# Substitutions in a minibinder designed against a Spiribacter salinus methyltransferase

Target, methylated-DNA--[protein]-cysteine S-methyltransferase from Spiribacter salinus: MPHIRIVDTPVSGSSERIQRDWQGPGGWMQLEGSPTALYRAHFSDRGPTPYSPAEPVPSPWHQADGWLDIALQGTALQRAVWQALTHIPFGSTISYSALARWVGRPTAVRAVASAVAANPLPVLLPCHRVIRHNGALGHYIAGTAVKRQLLECEHASDSEAS

Starting binder, 87 residues: PSRAVLRLAFRFRQALQREFIRNFNRQDEQGDGGGVRLPDLDDPDFRQRHPELYQQYDEMPEEDRRELRRMMRQFRRFFRRMFRAAA

The site on the target centers on two helical stretches, one carrying Ala80, Gln83, Ala84 and His87, the other Ser97, Ala98, Arg101, Trp102 and Val103. A loop including Pro89, Ile94 and Ser95 joins them, and the strand residues His3 and Trp67 also contribute.

Every structure and outcome here reflects a computed view of the interface, not a laboratory measurement. Each mutant is made from, and compared with, the working design, meaning the best so far. Initially this is the starting binder, which cannot be placed on the target with confidence.

## 1. R18E

This substitution reverses the charge of Arg18 in binder helix 1, whose contacts are unknown. Predicted binding goes down. The mutant has no reliable placement either, so no contact explains the decline, and Arg18 stays.

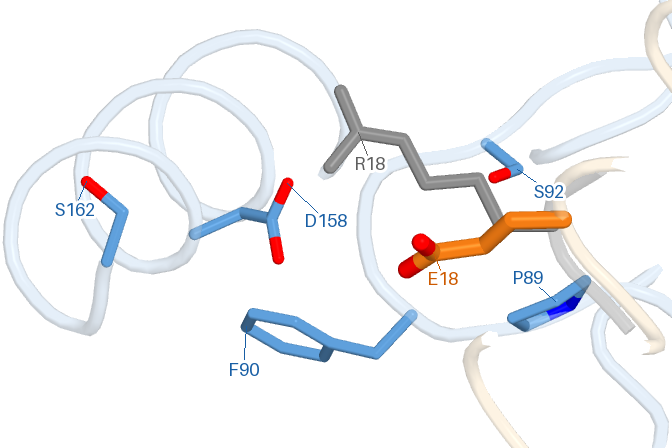
R18E with target Pro89, Phe90 and Ser92; in all close-ups the old side chain is gray, the new one orange and target residues blue. Here and below, any dashes link polar atoms that lie close in one sampled model; the text counts only contacts that most of the models share.

## 2. Q27E and F83W

Binder Gln27 in helix 1 becomes acidic, and Phe83 in helix 4 takes a larger ring; neither has assignable contacts. Versus the working design, the mutant is predicted to bind about equally well. Its position remains uncertain, and neither substitution is kept.

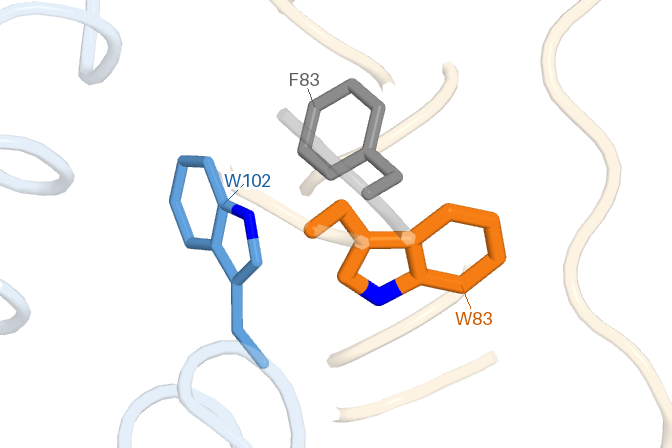
F83W with target Trp102.

## 3. I21N and Q27E

Q27E now accompanies a polar replacement for Ile21 in binder helix 1, again without known contacts. Predicted binding strength is lower than for the working design. Losing a hydrophobic side chain may matter, but the pose is still unresolved and the substitutions are not separated. Both are dropped.

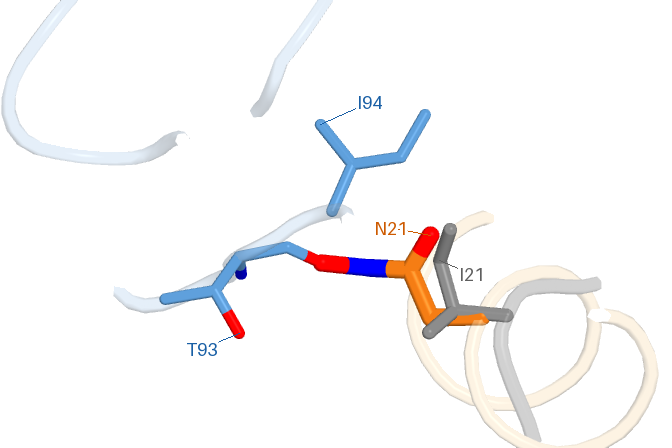
I21N with target Thr93 and Ile94, the old binder laid onto the new pose.

## 4. R13Y, D28L and F79L

Binder helix 1 gives up the charges of Arg13 and Asp28, and helix 4 the ring of Phe79. Their partners on the target are undetermined. In the prediction, the combination seems to hurt binding. No trustworthy pose emerges to explain this, and all three are discarded.

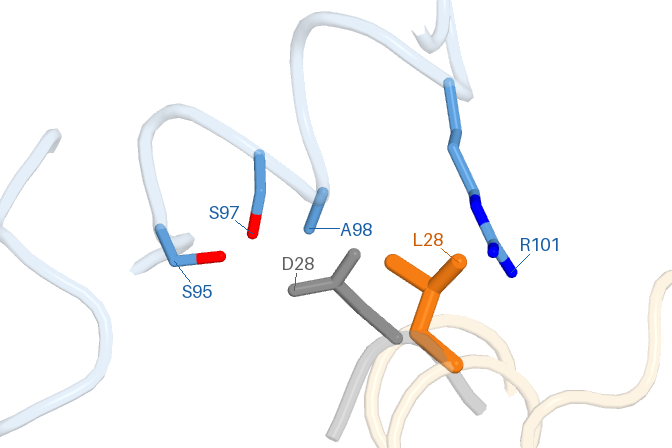
D28L with target Ser95, Ser97, Ala98 and Arg101.

## 5. F24L and Q27A

Phe24 and Gln27, a turn apart in binder helix 1 and without established contacts, both become smaller. The mutant is classed as strongly affinity-enhancing in the prediction.

The binder now has a defined pose. Leu24 nestles against target Ala98, Arg101 and Trp102, while Ala27 grazes Arg101. Smaller side chains may let the helix settle onto this patch, although neither substitution can be credited alone. Both enter the working design.

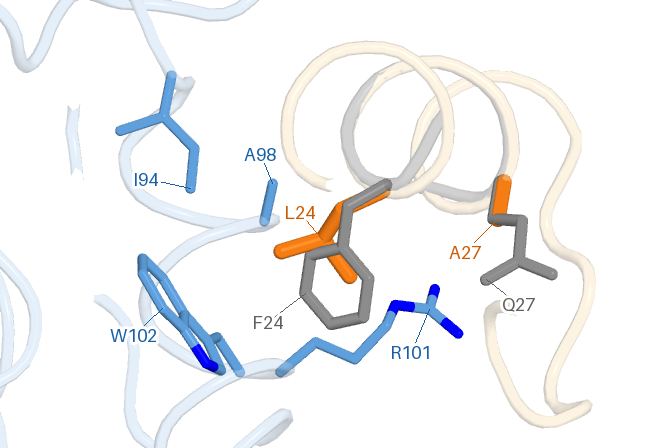
F24L and Q27A with target Ile94, Ala98, Arg101 and Trp102.

## 6. M82I

Met82 in binder helix 4, which rests against target Gln83, Ala84, His87 and Trp102, becomes isoleucine. The computed result is essentially unaltered binding. The shorter, branched side chain reaches only target Gln83, suggesting that the methionine's wider reach adds little. Met82 stays.

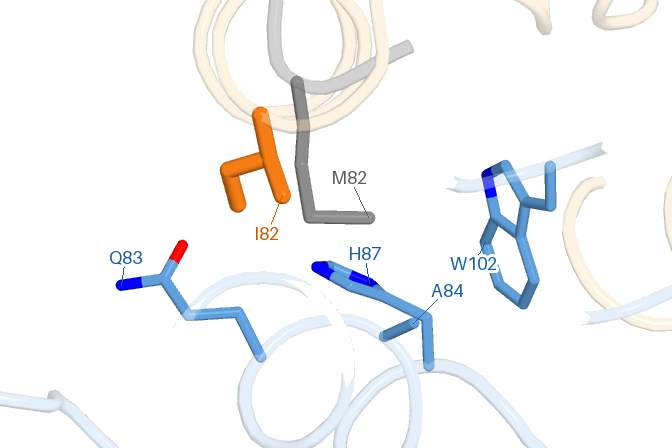
M82I with target Gln83, Ala84, His87 and Trp102.

## 7. D28T

Threonine replaces Asp28 in binder helix 1. The aspartate lies against target Ser97 and Ala98, hydrogen-bonds to Ser95, Ser97 and the Ala98 backbone, and forms a salt bridge with Arg101. Predicted binding goes up.

Thr28 keeps only the packing against target Ser97 and Ala98, so the contacts do not explain the gain. Possibly the aspartate's bonds fail to repay the cost of stripping water from its charge. D28T is carried forward.

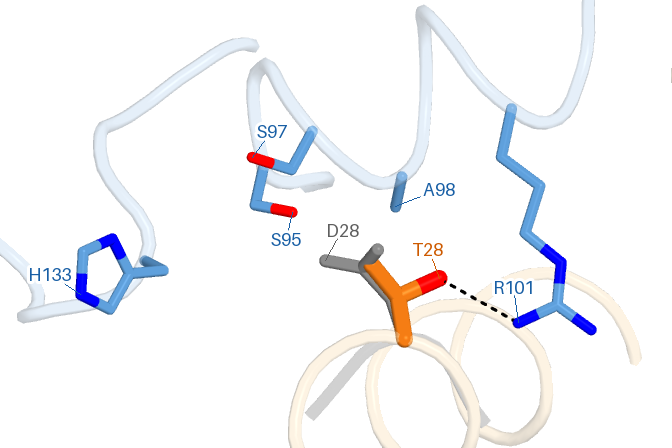
D28T with target Ser95, Ser97, Ala98 and Arg101.

## 8. L24Y

Binder Leu24, seated against target Ala98, Arg101 and Trp102, becomes tyrosine. Versus the working design, the mutant is predicted to bind far worse.

Tyr24 keeps those partners and adds a hydrogen bond to the target Trp102 backbone. However, binder Phe20 loses Trp102, and the backbones of binder Asp32 and Gly34 lose their hydrogen bonds to Arg101. The ring is probably too bulky, displacing its neighbors from the target. Leu24 stays.

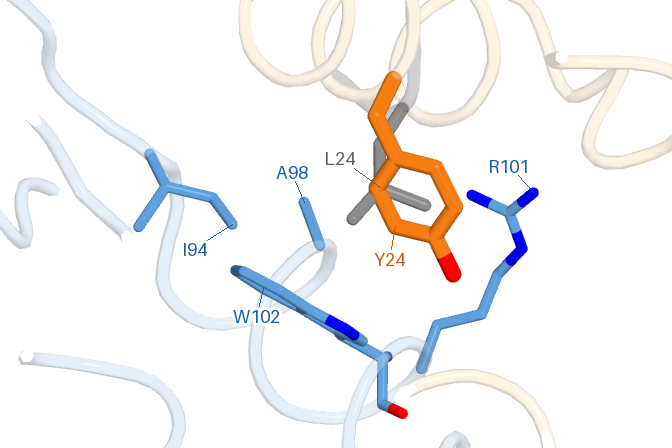
L24Y with target Ile94, Ala98, Arg101 and Trp102.

## 9. R11A, Q17E and F78E

In binder helix 1, Arg11 makes no lasting target contact, while Gln17 hydrogen-bonds to target His87 and lies against His87 and Pro89. Phe78 in binder helix 4 also leans on His87. With all three replaced, predicted binding strength is higher than for the working design.

Glu17 preserves the glutamine's contacts, Ala11 and Glu78 have no steady partners, and binder Met82 loses target His87. The contacts do not account for the improvement. Each substitution makes this arginine-rich binder less positive, which may suit a site bearing target Arg101 and Arg105. All three are kept.

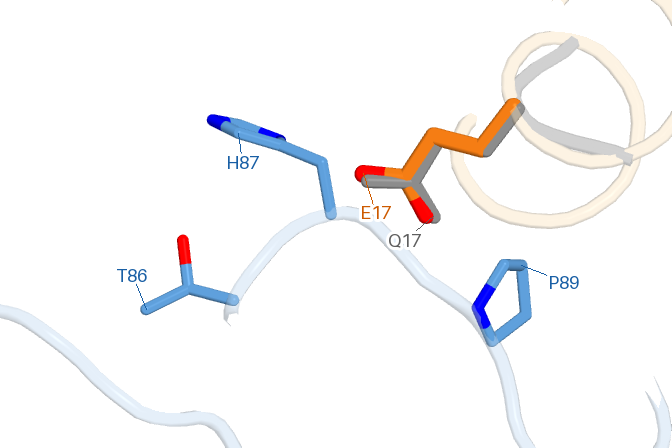
Q17E with target Thr86, His87 and Pro89.

## 10. G33P and F75L

Gly33, in a binder loop, brushes target Arg101, and Phe75 in helix 4 brushes target His87. Replacing them with proline and leucine seems not to matter for predicted binding.

Both light contacts persist. Binder Arg13 and Glu78 gain hydrogen bonds to target His87, and Met82 touches it again, without evident benefit. The working design is unchanged.

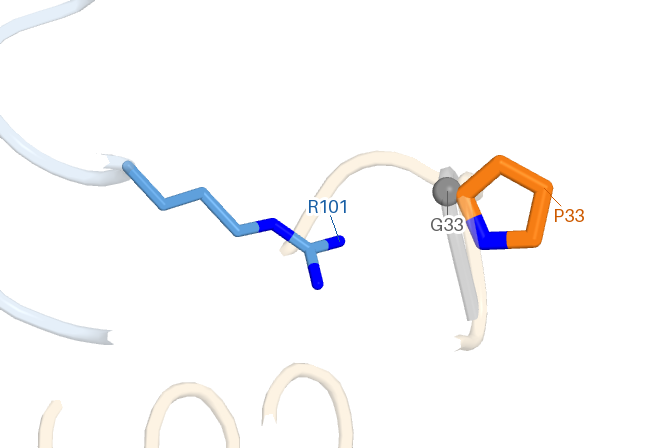
G33P with target Arg101.

## 11. F75L and F79I

Two rings in binder helix 4 become aliphatic: Phe75, at the edge of target His87, and Phe79, which sits against His87 and Trp102. The predicted classification is affinity-enhancing.

Leu75 still only skims target His87. Ile79 keeps both partners and adds a hydrogen bond from its backbone to target Trp102. Binder Met82 gains target Ala80 and Trp102, and binder Phe83 forms a backbone-to-backbone bond with Trp102, although binder Ile21 loses target Ile88. Less bulk may let helix 4 sit closer. The level result with F75L in mutant 10 points toward F79I without isolating it. Both are carried forward.

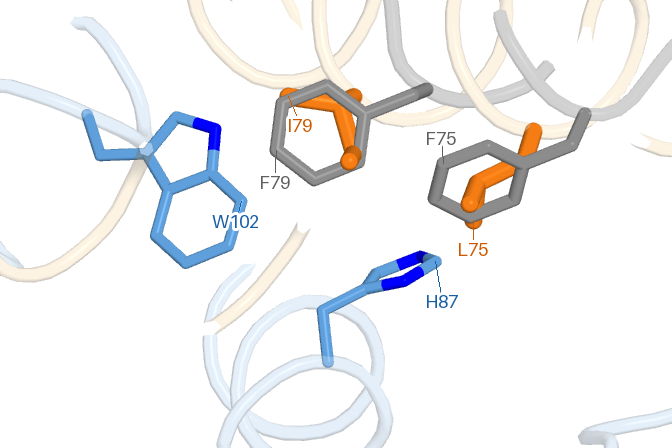
F79I and F75L with target His87 and Trp102.

## 12. A27V

Ala27 in binder helix 1, in slight contact with target Arg101, becomes valine. Modelled binding is about the same. Val27 is just as marginal to Arg101, so the extra methyl groups apparently find little to engage. Ala27 stays.

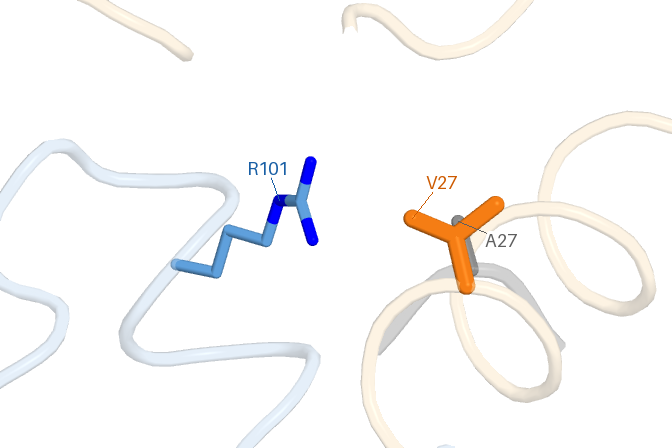
A27V with target Arg101.

## 13. M82V

Binder Met82, now against target Ala80, Gln83, Ala84 and Trp102, is shortened to valine. Predicted binding stays put.

Val82 trades target Ala80 for Val103. The backbone of binder Ala27 gains a hydrogen bond to target Arg101, while binder Ala86 loses its backbone bond with Val103. As with isoleucine, the position seems to accept another hydrophobic shape. Met82 is retained.

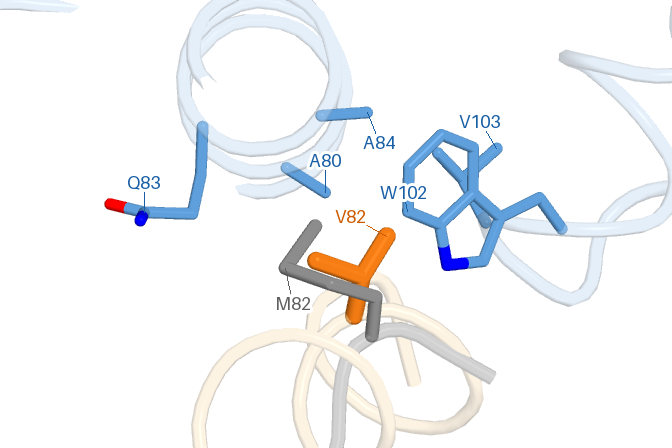
M82V with target Ala80, Gln83, Ala84, Trp102 and Val103.

## 14. Q14R

Gln14 in binder helix 1, which lightly touches target His3 and Pro89, becomes arginine. The mutant is expected to bind about as well as the working design. Arg14 grazes only target Pro89, and binder Arg18 loses its contact with that proline. The position looks peripheral, and Gln14 stays.

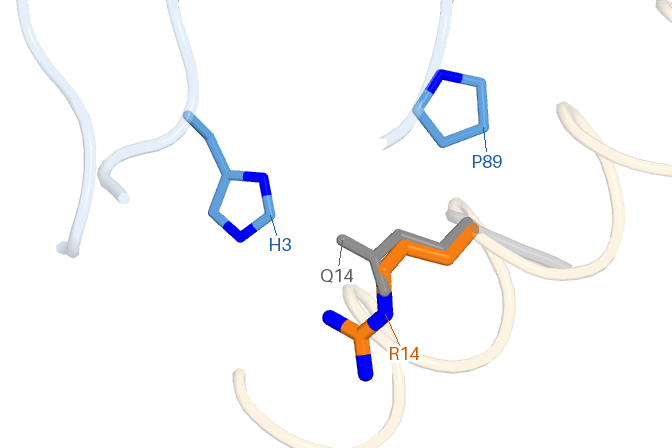
Q14R with target His3 and Pro89.

## 15. L24I

Binder Leu24, in contact with target Ala98, Arg101 and Trp102, becomes its isomer. Predicted binding strength is level with the working design. Ile24 holds target Ala98 and Trp102 but not Arg101. Set beside the tyrosine result, this suggests that size matters more here than branching. Leu24 is retained.

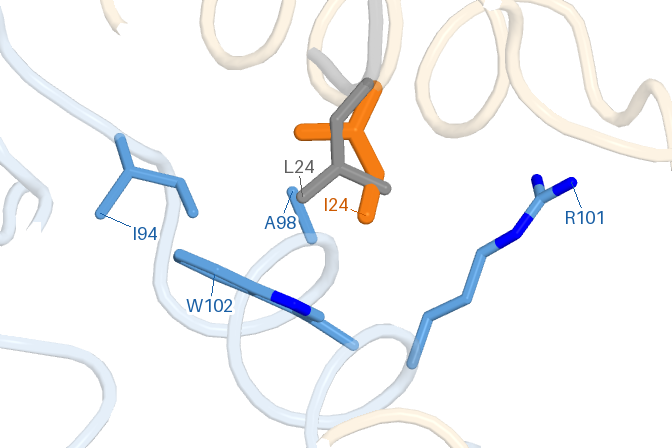
L24I with target Ile94, Ala98, Arg101 and Trp102.

## 16. E17Q, R22Q and E29A

Three charges leave binder helix 1. Glu17 hydrogen-bonds to target His87 and lies against His87 and Pro89, Arg22 has no stable partner, and Glu29 just reaches target His133. Together the substitutions seem to make little difference to predicted binding.

Gln17 reproduces the glutamate's contacts, Gln22 and Ala29 make no steady ones, and binder Arg18 loses target Pro89. The bond to His87 apparently needs no charge at position 17. None is kept.

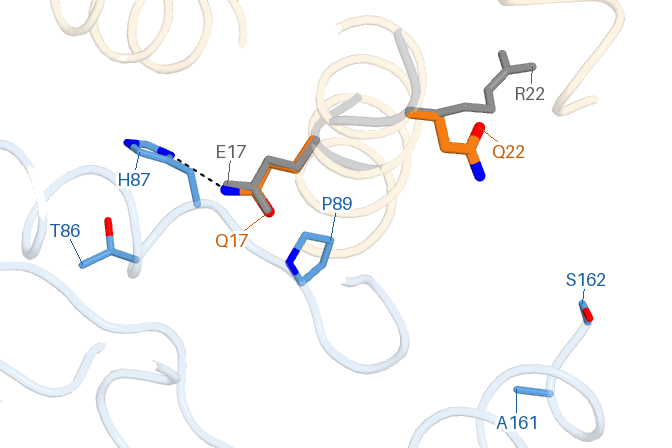
E17Q and R22Q with target Thr86, His87, Pro89, Ala161 and Ser162.

## 17. G34A and F83D

The backbone of binder loop residue Gly34 hydrogen-bonds to target Arg101. Phe83 in binder helix 4 lies against target Trp102 and shares a backbone bond with it. The double mutant is predicted to be affinity-neutral.

Ala34 and Asp83 keep both backbone bonds, which may be why losing the ring's packing is tolerated. Binder Arg13 gains a bond to the target Thr86 backbone, while binder Met82 and Ala86 lose target Ala80 and Val103, respectively. Neither substitution is adopted.

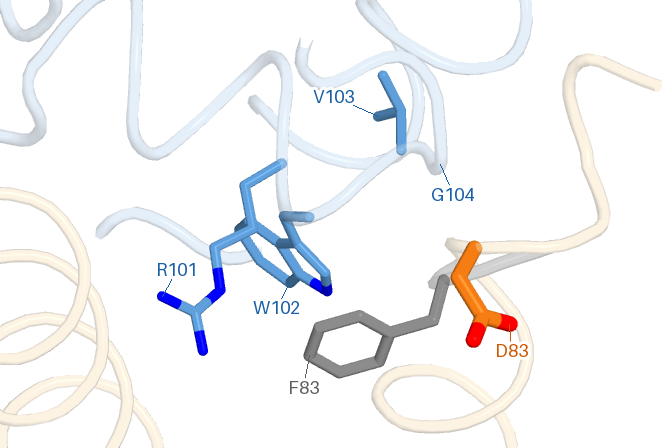
F83D with target Arg101, Trp102, Val103 and Gly104.

## 18. F10L and L24F

In binder helix 1, Phe10 rests on target His3 and Trp67, and Leu24 on target Ala98, Arg101 and Trp102. The two exchange residue types. The computed result is severely impaired binding.

Leu10 loses target Trp67, while Phe24 keeps the leucine's partners. Binder Leu6 loses target Asp65, and binder Ala86 its backbone bond with Val103, although binder Arg13 and Thr28 gain hydrogen bonds to the target Thr86 backbone and Arg101, respectively. Crowding at position 24 would agree with the tyrosine result, but the lost ring at position 10 may also contribute. Both are dropped.

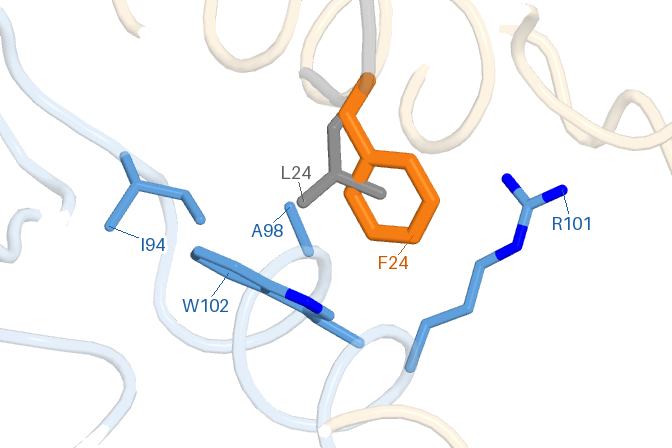
L24F with target Ile94, Ala98, Arg101 and Trp102.

## The final design

The best design is mutant 11, carrying R11A, Q17E, F24L, Q27A, D28T, F75L, F78E and F79I. It has a confidently modelled interface and is predicted to bind far better than the starting binder.

Final binder: PSRAVLRLAFAFRQALEREFIRNLNRATEQGDGGGVRLPDLDDPDFRQRHPELYQQYDEMPEEDRRELRRMMRQLRREIRRMFRAAA

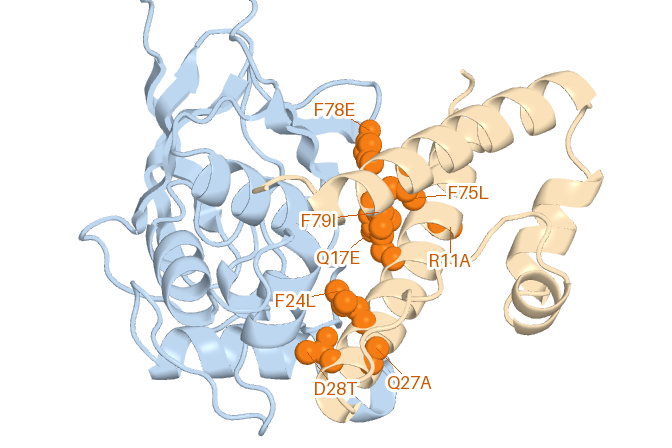
The final complex, with the target pale blue, the binder pale orange and side chains that differ from the start as orange spheres.

## What the predictions favor

The modelled interface centers on target Trp102, surrounded by binder Phe20, Ile21, Leu24, Ile79, Met82 and Phe83. The predictions favor a medium aliphatic side chain, leucine or isoleucine, at binder position 24, and threonine over aspartate at 28, beside target Ser97 and Ala98. In helix 4 they favor the pairing of Leu75 and Ile79 over two phenylalanines, while position 82 accepts methionine, isoleucine or valine.

Around this core, glutamate or glutamine at binder position 17 hydrogen-bonds to target His87. Backbone bonds tie binder positions 32 and 34 to target Arg101, 79 and 83 to Trp102, and 86 to Val103. Binder Asn25 bonds to the backbone of target Thr93 and Ser95, though it is never varied. Arg18, Ile21 and Phe10 seem worth keeping, but the first two are tested only without a reliable pose, and the last two only alongside other substitutions.

The main thing to avoid is an aromatic ring at binder position 24. Extra hydrogen bonds are also a poor guide: against this target, the predictions appear to reward a close, uncrowded fit more than added polar contacts.